The target was a DUF1643 domain-containing protein from Listeria.

Target sequence: MKTEKETLRTEAIFSEDGLHRYSQLREWDKKMPSAMVITIAPSHQSNLQYDLTNVLVMNQLIELGYGSYYAVNLYSKIGLSHHLKELATGWDEAGDALIVEQAGHVDQIILAYGSITTKKEVAEREKLLLEKLQKHHEKIKLLTDDKQKQGYHPLSPKVRKMWRFKNLEI

Starting minibinder sequence: MSPLQRYKAAKRVAALMRRHMDFTEQDTAELREVLNYGDLATDGVSDGDDEDDQDLAQEAYEALRDFLVDLYERIRRRQRRQRRQ

In silico complex, binder last:
């Protein structure tokens, strides 16, 4: 009989009013590479409870040999409405400043918000965030499948089994 | 059936599962997350010929469909274990 011990550190940063989760760090091996994973919006405010997206992200990053990641979002507002008209208040500059600061501490930035950027309002938000991340361009990858250039969200069946990456074009 | 109509039909299947199967709090939270993703993706989507609208609705449908299949199997495995105690 053998006992193995592991440590998982989790740290989340919220807005003062608690309505935004700006980032969540999960770390299980300090000696391995780290990632930033950008999805759409946080589903709940718990620092300990995992949502389905984070379970999928963490299991895939472990398989790929990572030791930590920052979960960040295009929109940091917790429980963001499914209606596009509420997206304008779904992010703020304090959250973006934190994303830019934390981007300097990771080996890879993974864009994992899928095709929602075909909506004009979301494309404009994506453009704004990517402009702020310009100095990190070389470490930005799209989460994709083996046949397409477009990015996927972790909930997409096309990437549920295996993650693949492509560089940003241009 | 359009991809949007398929997504809406899958939501009705989800409601039936929630009503008739033993969901844990975790099952309910996971379903809510997949529905929030799909509802955001399909907001403002029409049944028309817009290719981007059709792709968004198809992605929402496929994510929900595959989740519901996995959820159904997970609940059934949990029920079999409970009967064997």
């Amino acid at each position: 009989m053998k006992t193995e011990k592991e440590t998982l550190r989790t740290e989340a940063i919220f807005s003062e009013d608690g309505l935004h989760r700006y980032s969540q760090l999960r770390e299980w091996d300090k000696k391995m590479p780290s990632a930033m994973v950008i999805t759409i919006a946080p589903s709940h405010q718990s620092n300990l409870q995992y949502d389905l997206t984070n379970v999928l992200v963490m299991n895939q990053l472990i398989e790929l040999g990572y030791g930590s990641y920052y979960a960040v979002n295009l929109y940091s507002k917790i429980g963001l409405s499914h209606h596009l008209k509420e997206l304008a208040t779904g992010w703020d500059e304090a959250g973006d400043a934190l994303i830019v600061e934390q981007a300097g501490h990771v080996d890879q930035i993974i864009l994992a918000y899928g095709s929602i950027t075909t909506k004009k309002e979301v494309a404009e938000r994506e453009k704004l965030l990517l402009e702020k991340l310009q100095k990190h361009h070389e470490k930005i990858k799209l989460l994709t499948d083996d046949k397409q250039k477009q990015g996927y969200h972790p909930l997409s069946p096309k990437v549920r089994k295996m993650w693949r990456f492509k560089n940003l074009e241009i | 059936m359009s991809p949007l109509q398929r997504y809406k039909a899958a939501k009705r299947v989800a409601a039936l599962m929630r009503r008739h199967m033993d969901f844990t709090e975790q099952d309910t939270a996971e379903l809510r997350e997949v529905l929030n993703y799909g509802d955001l993706a399909t907001d403002g989507v029409s049944d028309g010929d817009d290719e981007d609208d059709q792709d968004l609705a198809q992605e929402a449908y496929e994510a929900l469909r595959d989740f519901l299949v996995d959820l159904y199997e997970r609940i059934r495995r949990r029920q079999r274990r409970q009967r064997r105690q």

All structures and outcomes here were predicted by a model rather than measured, and real binding may differ.

The first variant carried Asp43Asn, in a binder loop. Asp43 lay against the target's His83 and Leu84, hydrogen-bonded to the Leu84 backbone, and used its own backbone to bond with target Lys119. For this variant, predicted binding persisted essentially unchanged, so the starting design remained the baseline, the design to beat. Asn43 shifted to target His82, touching it and bonding to its backbone, while the Lys119 bond survived. One polar contact apparently stood in for another.

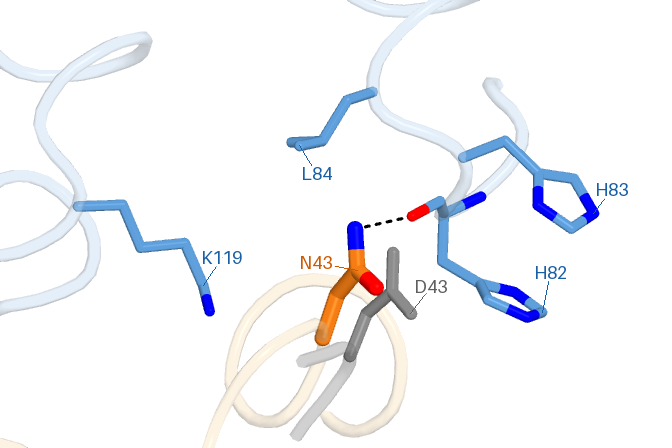
Asp43Asn, with the old side chain in gray, the new one in orange, and target His82, His83, Leu84 and Lys119 in blue. In every panel, a dashed line is a polar contact in that particular model; the text follows the consensus of the predictions, so the two can differ.

Glu62Lys, in helix 3 of the binder, replaced a glutamate that rested on target Pro157 and formed a salt bridge with target Lys158. With this substitution, binding was expected to be poorer, and Glu62 stayed. The model could not place the variant confidently. The likely cause was that a positive side chain now occupied a position facing a target lysine.

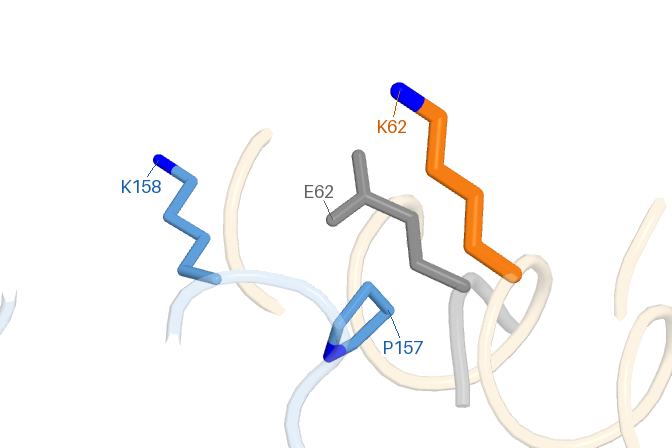
Glu62Lys beside target Pro157 and Lys158.

Asp43His returned to the loop aspartate that contacted target His83, Leu84 and Lys119. Predicted affinity after the substitution was about the same, and the baseline stood. His43 touched Leu84 and kept the backbone bond to Lys119. Binder Asp39 and Leu40 lost contact with target His82, but Leu40 reached target Ile40, and binder Asn36 hydrogen-bonded to target Ser81. Position 43 may have been tolerant because its bond to Lys119 required no particular side chain.

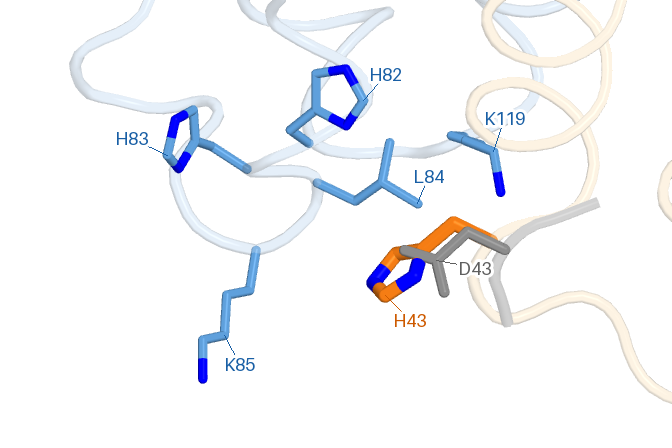
Asp43His with target His82, His83, Leu84, Lys85 and Lys119.

Asp52Glu lengthened a helix 3 side chain that leaned on target Thr118. Carrying it, the binder formed a modelled interaction that roughly matched the baseline's, and the substitution was not kept. Glu52 met the same threonine with the same charge, so the extra methylene seemed to add nothing.

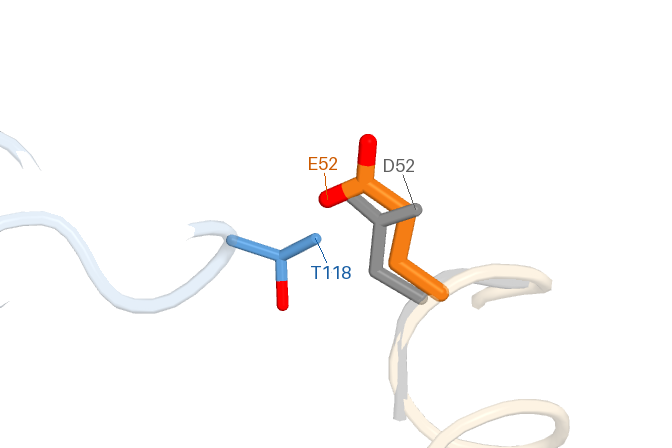
Asp52Glu next to target Thr118.

Consider next Glu59Trp, in helix 3, where the glutamate lay against target Tyr152. It hurt predicted binding badly and was discarded. No reliable bound arrangement emerged, which left no new contacts to inspect. The bulky indole ring may simply have been too large for the site.

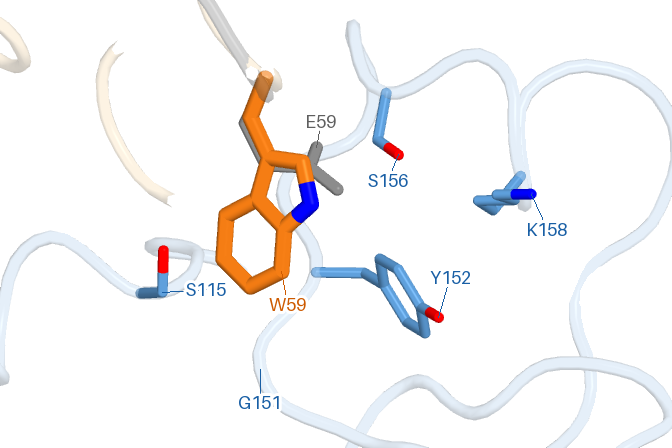
Glu59Trp among target Ser115, Gly151, Tyr152, Ser156 and Lys158.

Glu33Lys reversed a charge in helix 2. Glu33 touched target Asp51 and Leu52, close to the aspartate's like charge, and hydrogen-bonded to the backbone of target Leu52 and Thr53 and to the Thr53 side chain. Incorporating lysine sharply reduced computed affinity, so Glu33 was retained. The variant had no trustworthy placement on the target. Although lysine might have looked like a natural partner for Asp51, it cannot accept hydrogen bonds as a carboxylate does, and those bonds probably outweighed the repulsion.

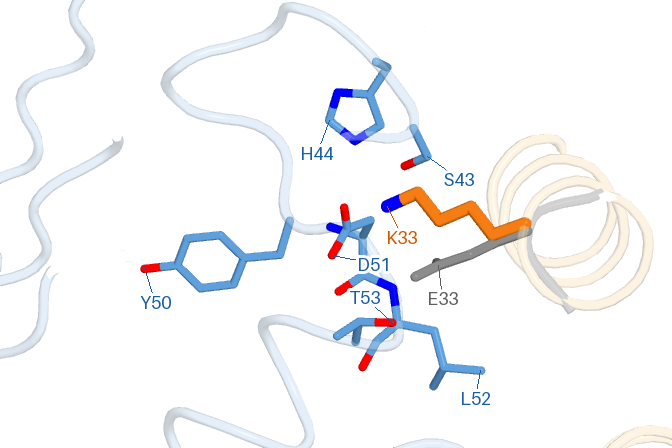
Glu33Lys, laid onto the earlier design's pose, with target Ser43, His44, Tyr50, Asp51, Leu52 and Thr53.

Asp55Arg reversed a charge in helix 3, where the aspartate had no lasting contact with the target. For this variant, predicted binding improved, and it became the baseline. Arg55 lay against target Ser115 and hydrogen-bonded to it, while binder Ala63 gained contact with target Leu155. The long arginine presumably spanned a gap that aspartate could not.

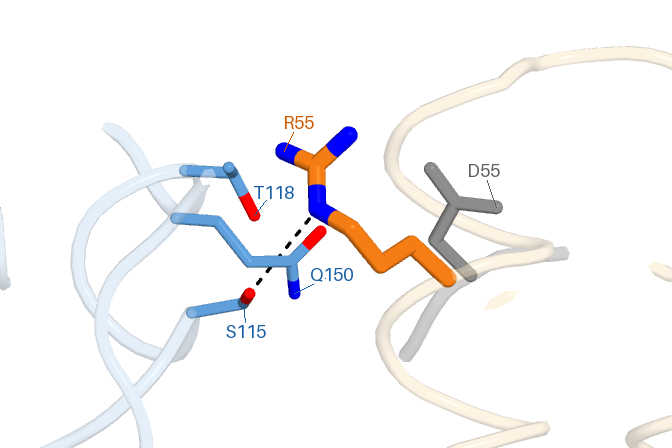
Asp55Arg near target Ser115, Thr118 and Gln150.

Glu59Asp shortened a glutamate that, in this new baseline, hydrogen-bonded to target Ser115 and Gln150. With this substitution, binding was expected to be far poorer, and the baseline kept Glu59. Asp59 only grazed Ser115, although binder Arg55 picked up a bond to the Gln150 backbone. In this setting, the shorter side chain seemed unable to reach its partners.

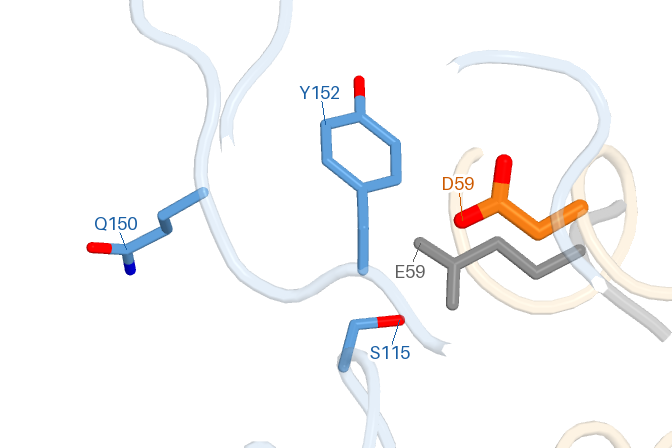
Glu59Asp with target Ser115, Gln150 and Tyr152.

The next variant combined Asp52Arg, Arg55Tyr and Glu62Met, all in helix 3. Asp52 had touched target Thr118, Arg55 had bonded to target Ser115, and Glu62 had met target Pro157 and paired with Lys158. Predicted affinity after these substitutions was greatly reduced, and none was adopted. The model found no convincing complex. Giving up both the arginine's hydrogen bond and the glutamate's salt bridge was a plausible cause, but the individual effects could not be separated.

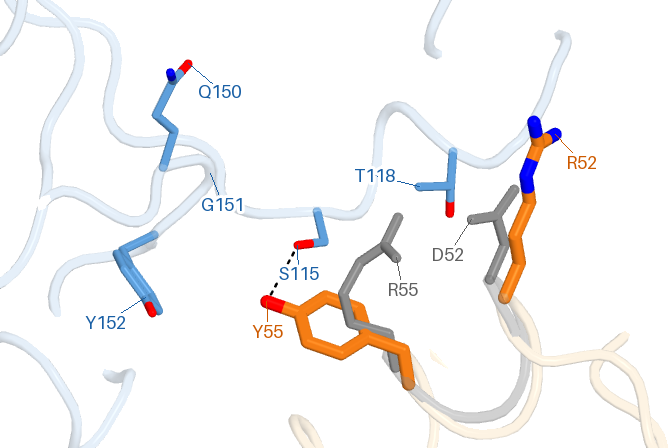
Arg55Tyr and Asp52Arg with target Ser115, Thr118, Gln150, Gly151 and Tyr152.

Gln26Lys and Tyr37Leu in helix 2 came together with Arg65Tyr in helix 3. Gln26 had no persistent target contact, Arg65 brushed target Pro157, and Tyr37 nestled against target Ile40, His153 and Leu155. Carrying all three, the binder formed a much weaker modelled interaction than the baseline, which stayed in place. Its position on the target became uncertain. Loss of the Tyr37 ring was the natural suspect, though this variant did not isolate it.

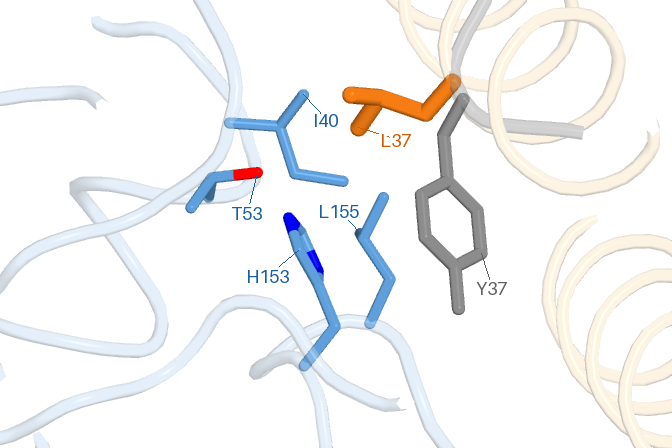
Tyr37Leu, laid onto the earlier design's pose, with target Ile40, Thr53, His153 and Leu155.

Now take Tyr37Arg, which changed only the tyrosine lying on target Ile40, His153 and Leu155. It severely hurt predicted binding and was dropped. The binder settled in a different pose, with Arg37 scarcely reaching target Leu52. A flexible, charged side chain was probably a poor replacement for an aromatic ring on this largely nonpolar patch.

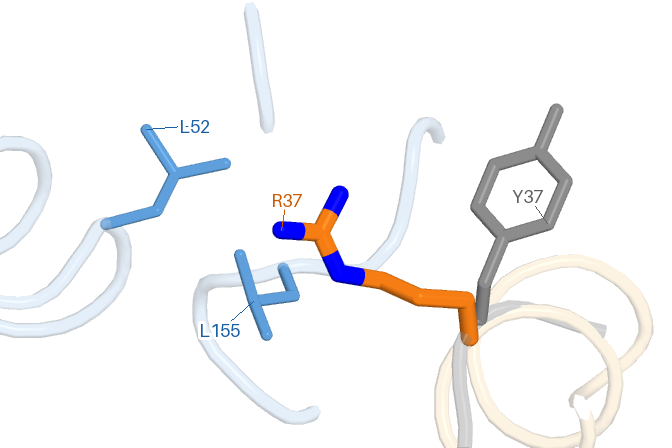
Tyr37Arg, with the old binder laid onto the new pose, near target Leu52 and Leu155.

Arg6Lys in helix 1 was combined with Glu30Gln and Ala41Leu in helix 2. Arg6 had no regular target partner, Glu30 skimmed target Leu52, and Ala41 bonded through its backbone to target Lys119. Incorporating the three boosted computed affinity, and all passed into the new baseline. Lys6 still made no stable contact, but Gln30 settled onto Leu52, and Leu41 reached target Ile116 while keeping the backbone bond. Binder Leu40 also met target Leu87, and binder Asp66 formed a salt bridge with target Arg160. Fuller coverage of nonpolar surface may have helped, though no single substitution could be credited.

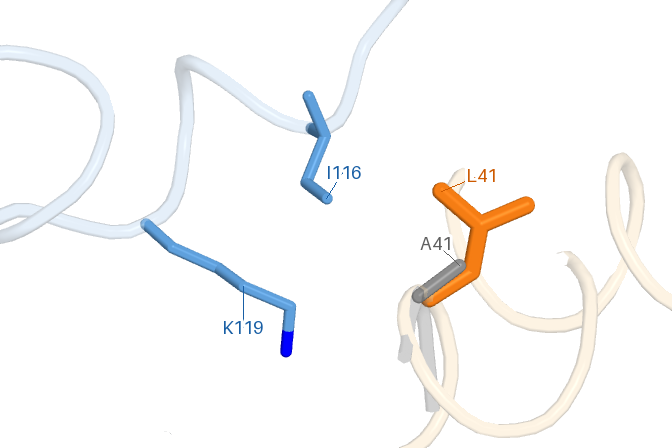
Ala41Leu beside target Ile116 and Lys119.

Glu59His replaced the glutamate that still hydrogen-bonded to target Ser115 and Gln150. For this variant, predicted binding stayed about level, and the baseline was unchanged. His59 bonded to Ser115 alone, and the salt bridge from binder Glu62 to target Lys158 disappeared. This suggested that position 59 could do without a negative charge if it still bonded to Ser115. It also implied that the Glu62 bridge was dispensable here, so Glu62Lys may have suffered more from repulsion than from losing the bridge.

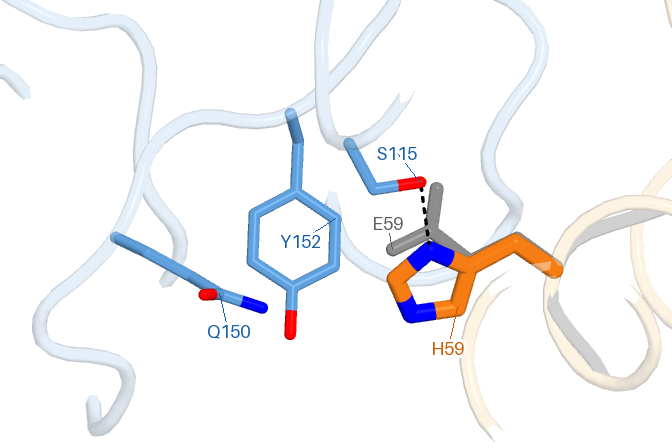
Glu59His with target Ser115, Gln150 and Tyr152.

Asp52Glu was then tried on this baseline, where the aspartate made only glancing contact with target Thr118. With the substitution, binding was expected to be comparable, and Asp52 stayed. Glu52 touched Thr118 just as lightly. Binder Ala63 lost its contact with target Leu155, and binder Asp66 its bridge to target Arg160, at no evident cost.

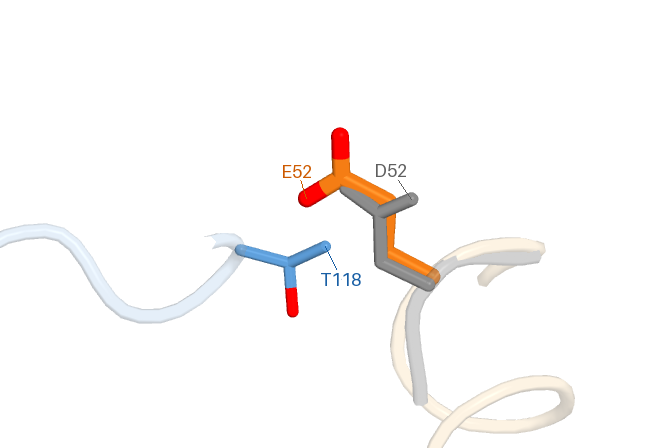
Asp52Glu and target Thr118.

Glu59Asp also came up again, shortening the glutamate bonded to target Ser115 and Gln150 in a binder that now held Lys6, Gln30 and Leu41. Predicted affinity after the substitution was improved, and this variant became the baseline. This time Asp59 did hydrogen-bond to Ser115, while binder Arg55 lay against Ser115 and Gln150 and bonded to the backbone of target Gly151. The intervening substitutions may have seated the binder so that the shorter acid could reach, with room for the arginine beside it. The same substitution thus had opposite predicted effects in two closely related designs.

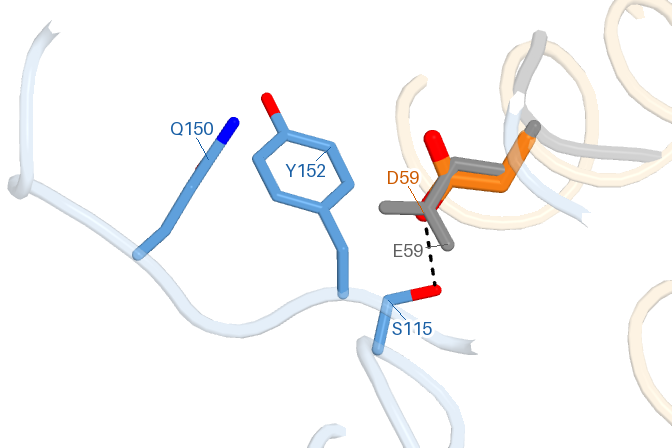
Glu59Asp near target Ser115, Gln150 and Tyr152.

Another variant joined Leu40Ile in helix 2 with Arg55Pro and Phe67Tyr in helix 3. Leu40 had touched target His82 and Ile116, Arg55 had engaged target Ser115, Gln150 and Gly151, and Phe67 had rested on target Leu52. Carrying these substitutions, the binder formed a weaker modelled interaction than the baseline, and they were set aside. Ile40 kept only His82, Pro55 hardly reached Ser115, and Tyr67 stayed on Leu52, while binder Asp52 came away from target Thr118. Proline cannot donate hydrogen bonds and tends to disturb helices, making it a likely contributor, but the lost Ile116 contact may also have mattered.

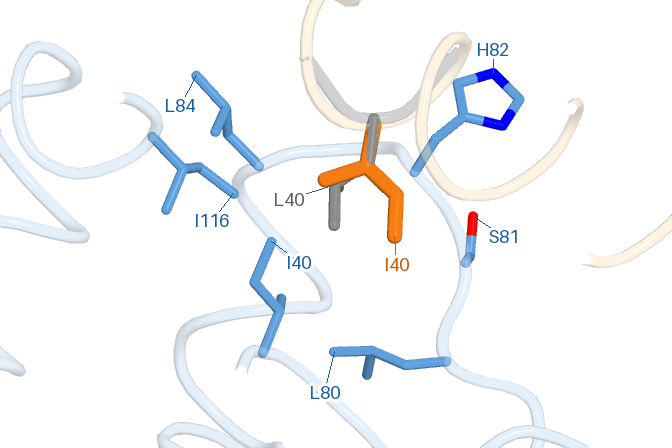
Leu40Ile among target Ile40, Leu80, Ser81, His82, Leu84 and Ile116.

Turn to Asp59Ala, which removed the carboxylate bonded to target Ser115. It hurt predicted binding, so Asp59 remained. Ala59 made only faint contact with Ser115, and binder Arg55 lost its hold on target Gln150 and Gly151. The aspartate therefore seemed both to bind the target and to help position the arginine one helical turn away.

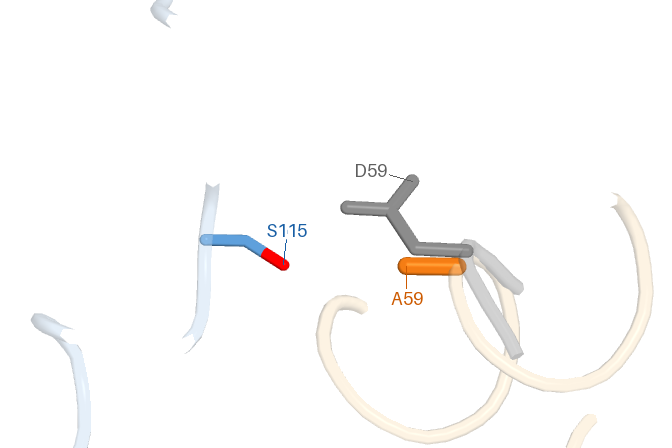
Asp59Ala beside target Ser115.

Asn36Gln lengthened a helix 2 amide that just brushed target His82. Incorporating it did not appreciably alter computed affinity, and it was not carried forward. Gln36 brushed target Ser43 instead. Both amides apparently engaged the target too lightly to matter.

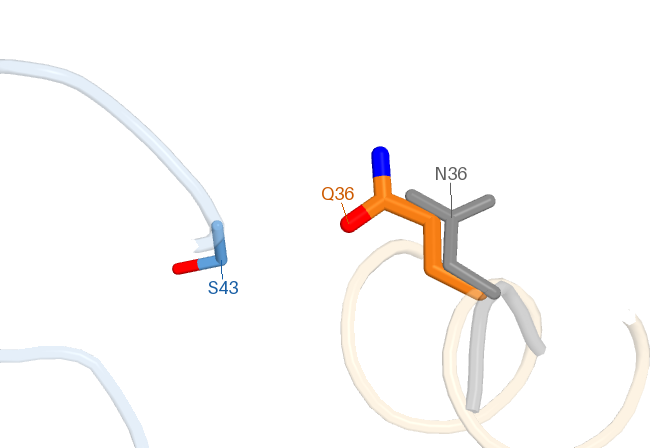
Asn36Gln near target Ser43.

The best design overall carried Arg6Lys, Glu30Gln, Ala41Leu, Asp55Arg and Glu59Asp. It was predicted to bind far better than the starting design, and its interface was modelled with confidence.

Final sequence: MSPLQKYKAAKRVAALMRRHMDFTEQDTAQLREVLNYGDLLTDGVSDGDDEDDQRLAQDAYEALRDFLVDLYERIRRRQRRQRRQ

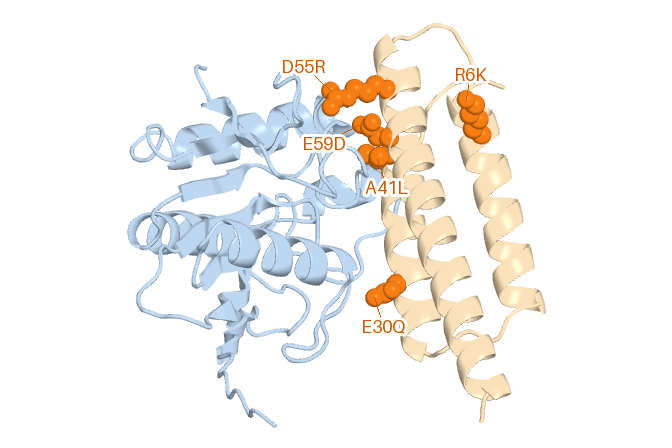
The whole final complex, with the target in pale blue, the binder in pale orange, and side chains that differ from the start as orange spheres.

For this target, the predictions favored a binder that gripped with helices 2 and 3. On helix 2, they favored a hydrogen-bond acceptor, Glu33, against target Leu52 and Thr53, and an aromatic ring, Tyr37, on target Ile40, His153 and Leu155. Binder Leu40 and Leu41 covered target Ile116, and binder Gln30 joined Phe67 of helix 3 on target Leu52, though these positions were changed only in combinations.

On helix 3, the predictions favored a long hydrogen-bond donor, Arg55, beside a polar residue at 59 that could reach target Ser115. Aspartate served best there, but only after other substitutions had been made. The binder's acidic Glu62, Asp66 and Asp70 complemented target Lys158 and Arg160, while binder positions 36, 43 and 52 tolerated the polar replacements tried singly.

The predictions argued against lysine at binder position 33 or 62, against giving up the ring at 37, and against tryptophan or alanine at 59. Less certainly, since other substitutions came along, they also disfavored tyrosine or proline in place of Arg55.